The target is BolA, a stress-induced morphogen from an unclassified Wolbachia; the sequence used here may cover just one domain. The site spans a helix near the N-terminus, the strand that follows it and the adjoining loops.

Target sequence: MVIVIHELGEIIRQLFSDADIKINDLAGDDSHYYLKITSKHFLEKTKIEQYRIAYKALEGQSIHALQLETST

The binder is an antibody Fv that starts as: VH: EVQLVESGGGLVQPGGSLRLSCVASGLTDRYHGSSWVRQAPGKGLEWVSAISGGFGYTYYSDSVKGRFTISRDSSMNTLYLQMDSLRVEDTAVYFCARREENKHEVDYRSLGQFHYWGQGTLVTVSS VL: QSVVTQPPSVSAAPGQKVTISCSGGSFFKSSPYVSWYQQLPGTAPKLLIYDNNKRPSGIPDRFSGSKSGTSATLDITGLQTGDEADYYCGTYDNSRSITVFGGGTKLTVL

Residues are numbered sequentially along each chain, with no antibody numbering scheme. Binder residues are marked VH or VL, and all others belong to the target. Nothing here is measured: the structures are computed, and each effect on binding reflects a model's assessment of the interface. Every step is compared with the template, the best design so far.

## Step 1: VL position 95

What does VL Ser95Asn do in CDR-L3? It ranks about the same, so the template stays. The serine has no consistent partner, and the asparagine only grazes target Ser17 and Asp18, probably too lightly to matter.

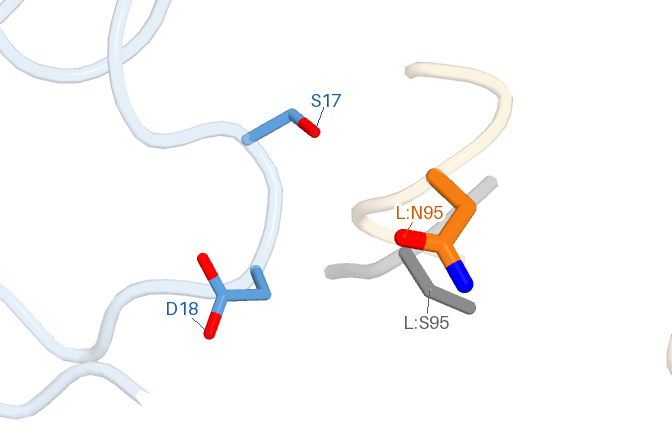
VL Ser95Asn near target Ser17 and Asp18, with the old side chain gray, the new one orange and target residues blue. Each close-up shows one of several predicted models, with close polar atoms joined by dashes; only those that persist from model to model count as bonds in the text.

## Step 2: VH position 101

How does VH Glu101Tyr fare in CDR-H3? Predicted affinity is essentially unchanged, and the glutamate stays. Its hydrogen bond to target His6 gives way to ring packing. The VH Asn102 backbone gains a bond to His6, while VH Tyr108 loses its own and VH Arg109 leaves Asp20. These changes may cancel out.

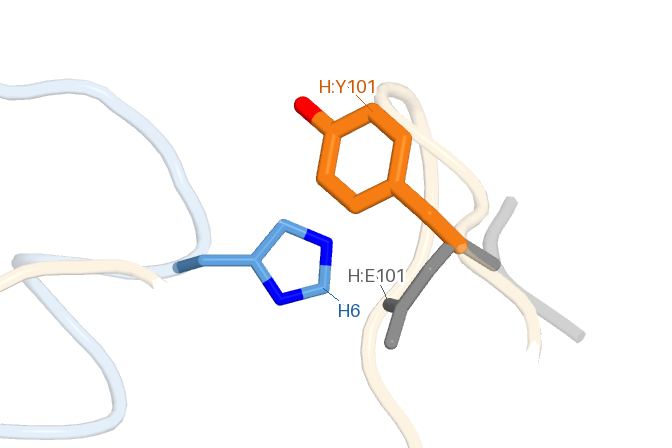
VH Glu101Tyr beside target His6.

## Step 3: VL position 30

Does VL Ser30Arg in CDR-L1 make a difference? It ties with the template in silico and is not kept. The serine brushes target Asp20, whereas the arginine lies against Lys40. Repulsion between the positive charges could offset the added packing.

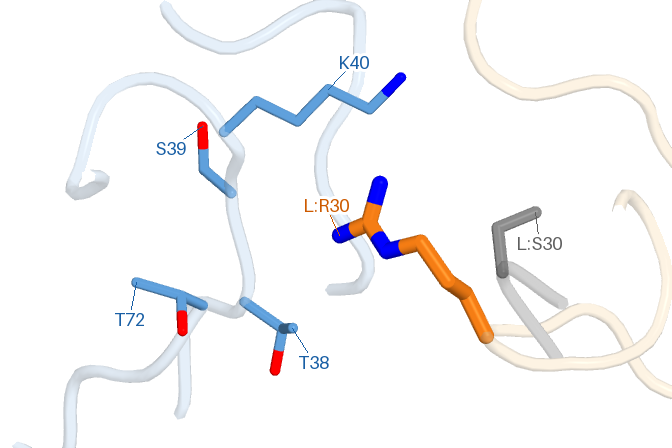
VL Ser30Arg with target Thr38, Ser39, Lys40 and Thr72.

## Step 4: VH positions 31 and 106

What about VH Tyr31Asp together with VH Val106Ile? The modelled interaction holds steady, and neither is carried forward. In CDR-H1, the tyrosine rests on target Val4 and His6, but the aspartate only skims His6. In CDR-H3, isoleucine repeats the valine's packing with Ile5 and His6 and its backbone bond to Ile23. The separate effects are unknown.

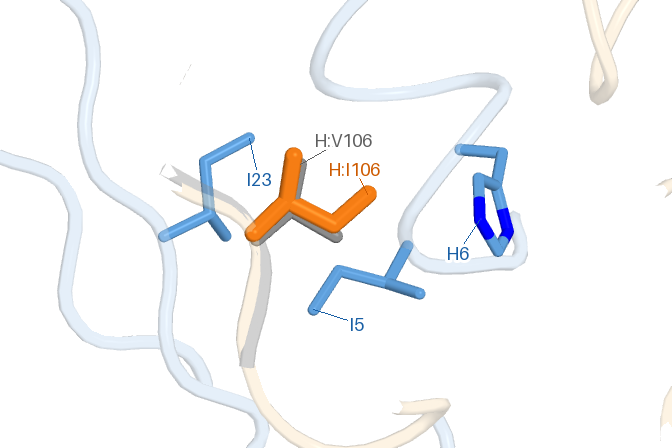
VH Val106Ile with target Ile5, His6 and Ile23.

## Step 5: VH position 105

What happens when VH Glu105Gln removes a charge from CDR-H3? The ranking hardly moves, and the template stands. Packing against target Lys22 is replaced by faint contact with Ile5, Ile23 and Asn24, while VH Glu101 settles against His6. The negative charge at VH 105 appears dispensable.

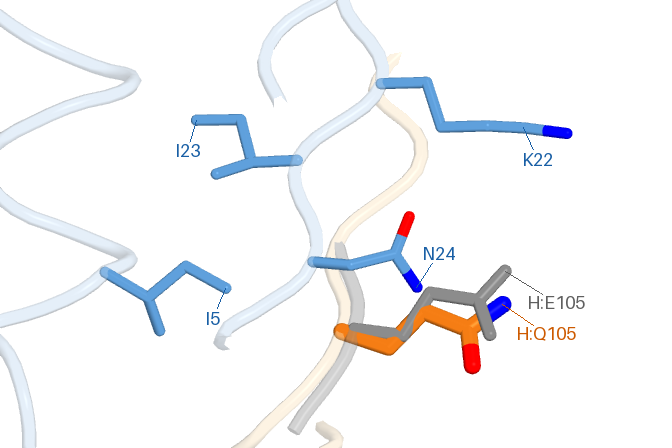
VH Glu105Gln with target Ile5, Lys22, Ile23 and Asn24.

## Step 6: VH position 30

How does CDR-H1 respond to VH Arg30Gly? Expected affinity is about the same, so the arginine remains. Neither residue holds a lasting contact with the target. Elsewhere, VL Asn94 loses its hydrogen bond to Asp20 at no evident cost.

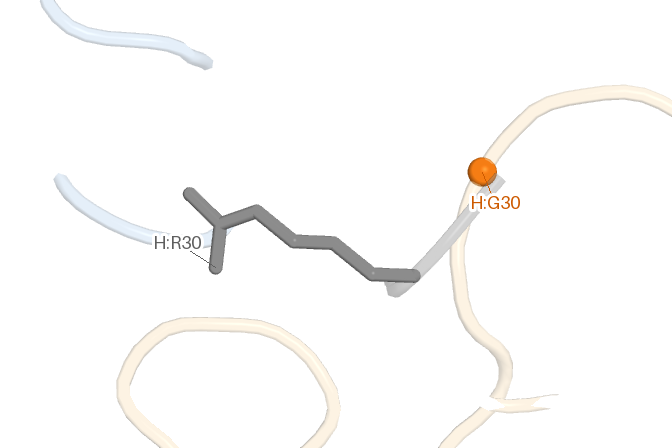
VH Arg30Gly, with the old binder laid onto the new pose and no target residue close enough to draw.

## Step 7: VH position 108

What comes of a smaller side chain in CDR-H3, with VH Tyr108Val? It outperforms the template in silico and takes its place.

The tyrosine lies against target Gly9, Arg13 and Ile21 and hydrogen-bonds to the His6 backbone. Valine gives up Gly9 and His6 but keeps the other packing and the backbone pairing with Ile21. Around it, VH Val106 now meets Ile23, and the backbones of VH Gly53 and VH Asn102 bond to Glu10 and His6 respectively, although VH Arg109 leaves Asp20. Removing the bulky ring may let the loops sit more snugly.

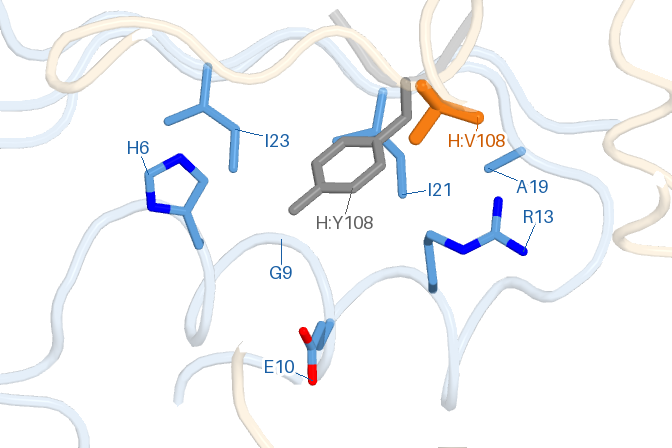
VH Tyr108Val among target residues including His6, Gly9, Arg13 and Ile21.

## Step 8: VH positions 29 and 104

What do VH Asp29Tyr and VH His104Tyr do together? The pair is predicted to stabilize the complex, and both join VH Val108 in the template.

Where the CDR-H1 aspartate has no regular partner, VH Tyr29 leans on target His6 and hydrogen-bonds to it, while the VH Asn102 bond to His6 disappears. VH Tyr104 keeps the histidine's backbone pairing with Asp25 and adds contact with Gly28. Both rings plausibly help by covering more surface, but neither can be credited alone.

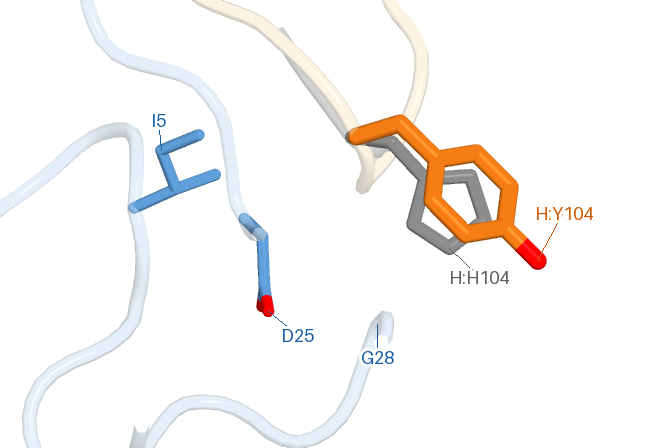
VH His104Tyr with target Ile5, Asp25 and Gly28.

## Step 9: VH position 59

Where does VH Tyr59Arg in CDR-H2 land? It ranks far worse and is dropped. The tyrosine makes only glancing contact with target Gln14, and the variant cannot be placed reliably on the target. The contacts don't explain so large a loss; perhaps the ring supports the binder's own loops.

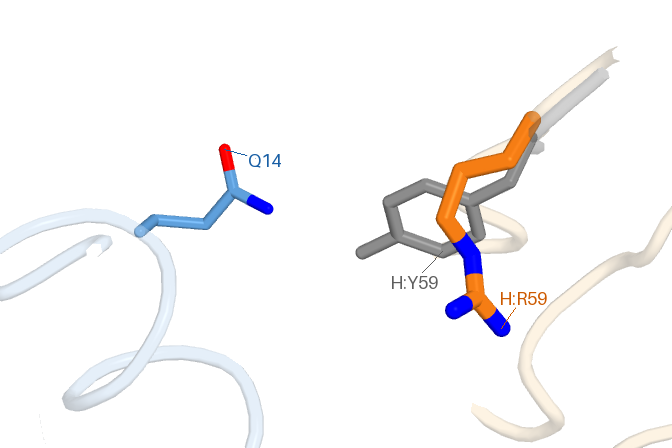
VH Tyr59Arg near target Gln14, with the variant laid onto the template's pose.

## Step 10: VH positions 57 and 103

What follows from VH Tyr57Gln plus VH Lys103Trp? They are expected to reduce affinity sharply, and the template stays. VH Tyr57 normally covers target Glu10 and Gln14, while VH Lys103 just reaches Ile5, Asp25 and Gly28. The variant's pose is too uncertain to read, so the cause could be the lost ring, the added bulk or both.

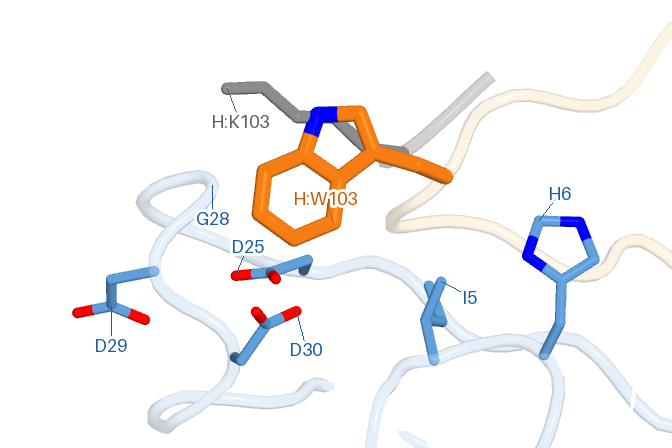
VH Lys103Trp laid onto the template's pose, near target residues including Ile5, Asp25 and Gly28.

## Step 11: VH positions 29 and 56

How do VH Tyr29Leu and VH Gly56Ser compare with the template? The modelled interaction gets much weaker, so neither is kept. Leucine has no hydroxyl and loses both the hydrogen bond and the packing with target His6. The serine, like the glycine, only grazes Glu10. Losing His6 is the visible change, though replacing a flexible glycine could also strain CDR-H2.

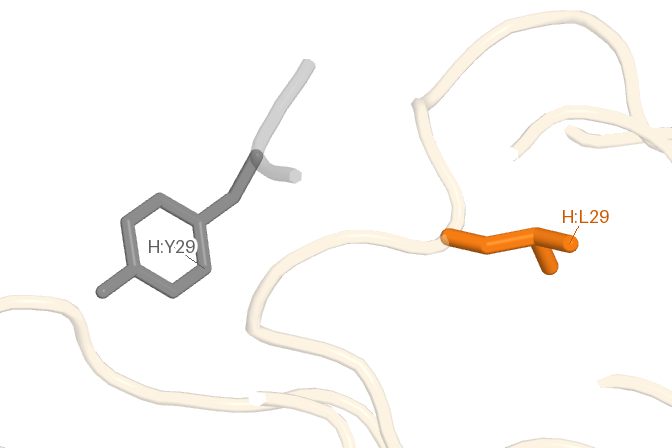
VH Tyr29Leu, with the old binder laid onto the new pose and no target residue near enough to show.

## Step 12: VH position 107

What is the effect of VH Asp107Tyr in CDR-H3? It underperforms in silico, and the aspartate stays. The ring turns light contact with target Ile21 and Lys22 into fuller packing. VH Arg109 also gains a salt bridge to Asp20 and escapes the like charge of Lys22. All this looks favorable, so the contacts leave the result unexplained.

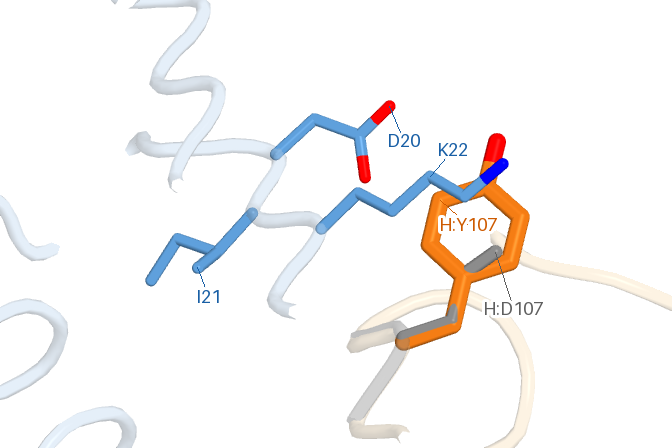
VH Asp107Tyr with target Asp20, Ile21 and Lys22.

## Step 13: VH position 57

How does CDR-H2 take VH Tyr57Pro? The substitution is predicted to destabilize the complex and is set aside. Proline still meets target Glu10 but no longer reaches Gln14, and VL Ser97 loses a hydrogen bond to Arg13. A short, rigid residue seems a poor stand-in for a broad ring along the helix.

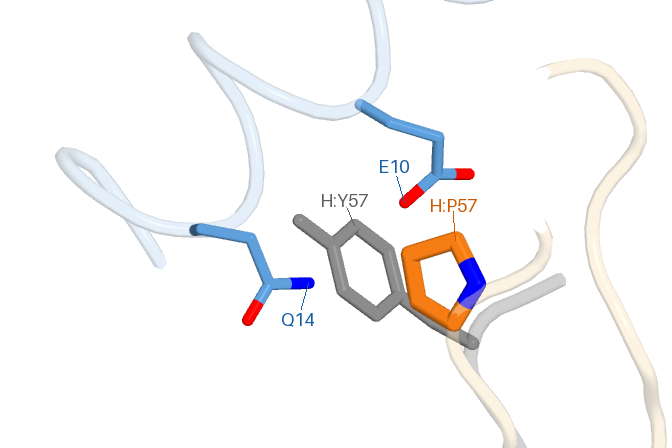
VH Tyr57Pro with target Glu10 and Gln14.

## Step 14: VH positions 31 and 57

What if VH Tyr31Phe is combined with VH Tyr57Arg? The pair ranks worse, leaving the template unchanged. Phenylalanine preserves the packing with target Val4 and His6. Arginine keeps contact with Glu10 and Gln14 and adds hydrogen bonds to Gln14 and the Glu10 backbone. Those contacts don't account for the decline. Pinning down a flexible, charged side chain may be costly, but the substitution at VH 31 could also contribute.

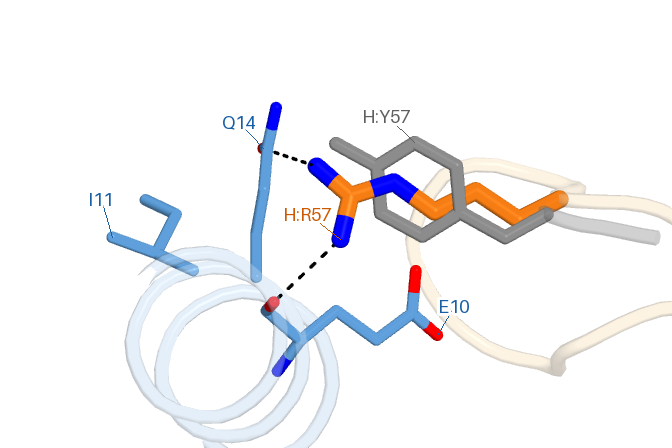
VH Tyr57Arg with target Glu10, Ile11 and Gln14.

## Step 15: VH positions 29 and 59

What results from VH Tyr29Glu with VH Tyr59Asn? The variant underperforms by a wide margin in silico and is discarded. Glutamate loses the tyrosine's hold on target His6, asparagine loses the slight contact with Gln14, and the pose shifts. Both positions also feature in earlier large losses, so either substitution could be responsible.

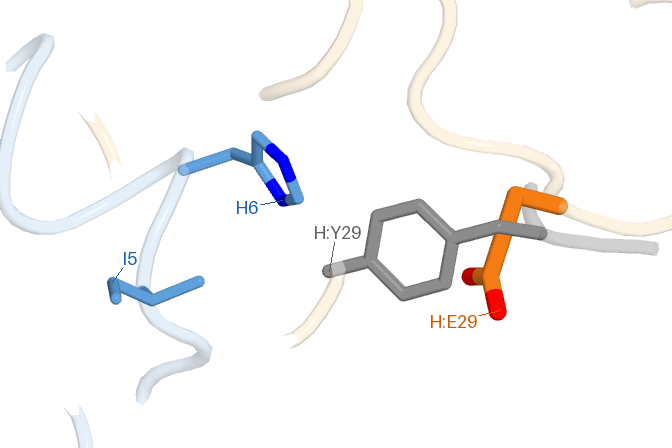
VH Tyr29Glu with target Ile5 and His6.

## Step 16: VH position 106

What comes of a larger side chain in CDR-H3, with VH Val106Trp? It is expected to enhance affinity and becomes the template.

Tryptophan retains the valine's packing with target Ile5, His6 and Ile23 and the backbone bond to Ile23, then extends to Gly9, Arg13 and Ile21. Nearby, VH Lys103 gains packing with Gly28, VH Tyr104 with Ala27 and VH Val108 with Asp20. The broad indole appears to bridge helix and strand, reaching surface that the original VH Tyr108 covers in the starting design. Isoleucine in step 4 adds no such reach, although it is tested in a different background.

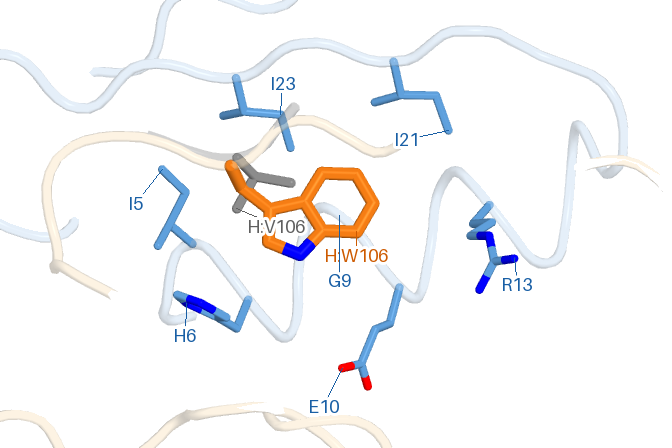
VH Val106Trp among target residues including Ile5, His6, Gly9, Arg13, Ile21 and Ile23.

## The resulting design

The best design overall carries VH Asp29Tyr, His104Tyr, Val106Trp and Tyr108Val, with VL unchanged. It ranks far better than the start, and its predicted interface is moderately confident.

Its sequence is: VH: EVQLVESGGGLVQPGGSLRLSCVASGLTYRYHGSSWVRQAPGKGLEWVSAISGGFGYTYYSDSVKGRFTISRDSSMNTLYLQMDSLRVEDTAVYFCARREENKYEWDVRSLGQFHYWGQGTLVTVSS VL: QSVVTQPPSVSAAPGQKVTISCSGGSFFKSSPYVSWYQQLPGTAPKLLIYDNNKRPSGIPDRFSGSKSGTSATLDITGLQTGDEADYYCGTYDNSRSITVFGGGTKLTVL

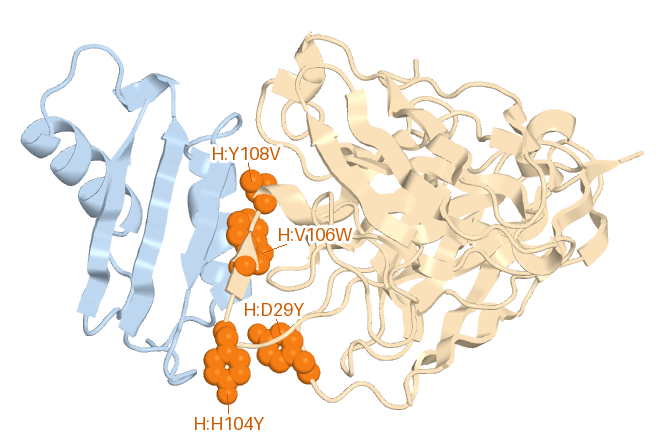
The whole final complex, with the target pale blue, the binder pale orange and side chains that differ from the start as orange spheres.

## What this target wants

The predictions favor a CDR-H3 whose backbone at VH 104, 106 and 108 pairs with target Asp25, Ile23 and Ile21. The preferred side chains are a large aromatic at VH 106, spanning helix and strand, and a compact hydrophobic residue at VH 108. Tyrosines at VH 29 and 104 are favored as a pair, engaging His6 and the loop around Gly28.

Along the helix, the modelled interface holds Glu10 with VH Ser52 and the backbone of VH 53 to 55, alongside the rings of VH Phe55 and Tyr57. Polar VL Tyr92, Asn94 and Ser97 hydrogen-bond to Arg13. Of these residues, only VH Tyr57 is tested by substitution.

The predictions argue against tyrosine at VH 107, proline at VH 57 and arginine at VH 59. More broadly, they favor keeping the tyrosines at VH 29, 57 and 59: every variant that replaces one ranks worse, though most of those variants carry a second substitution.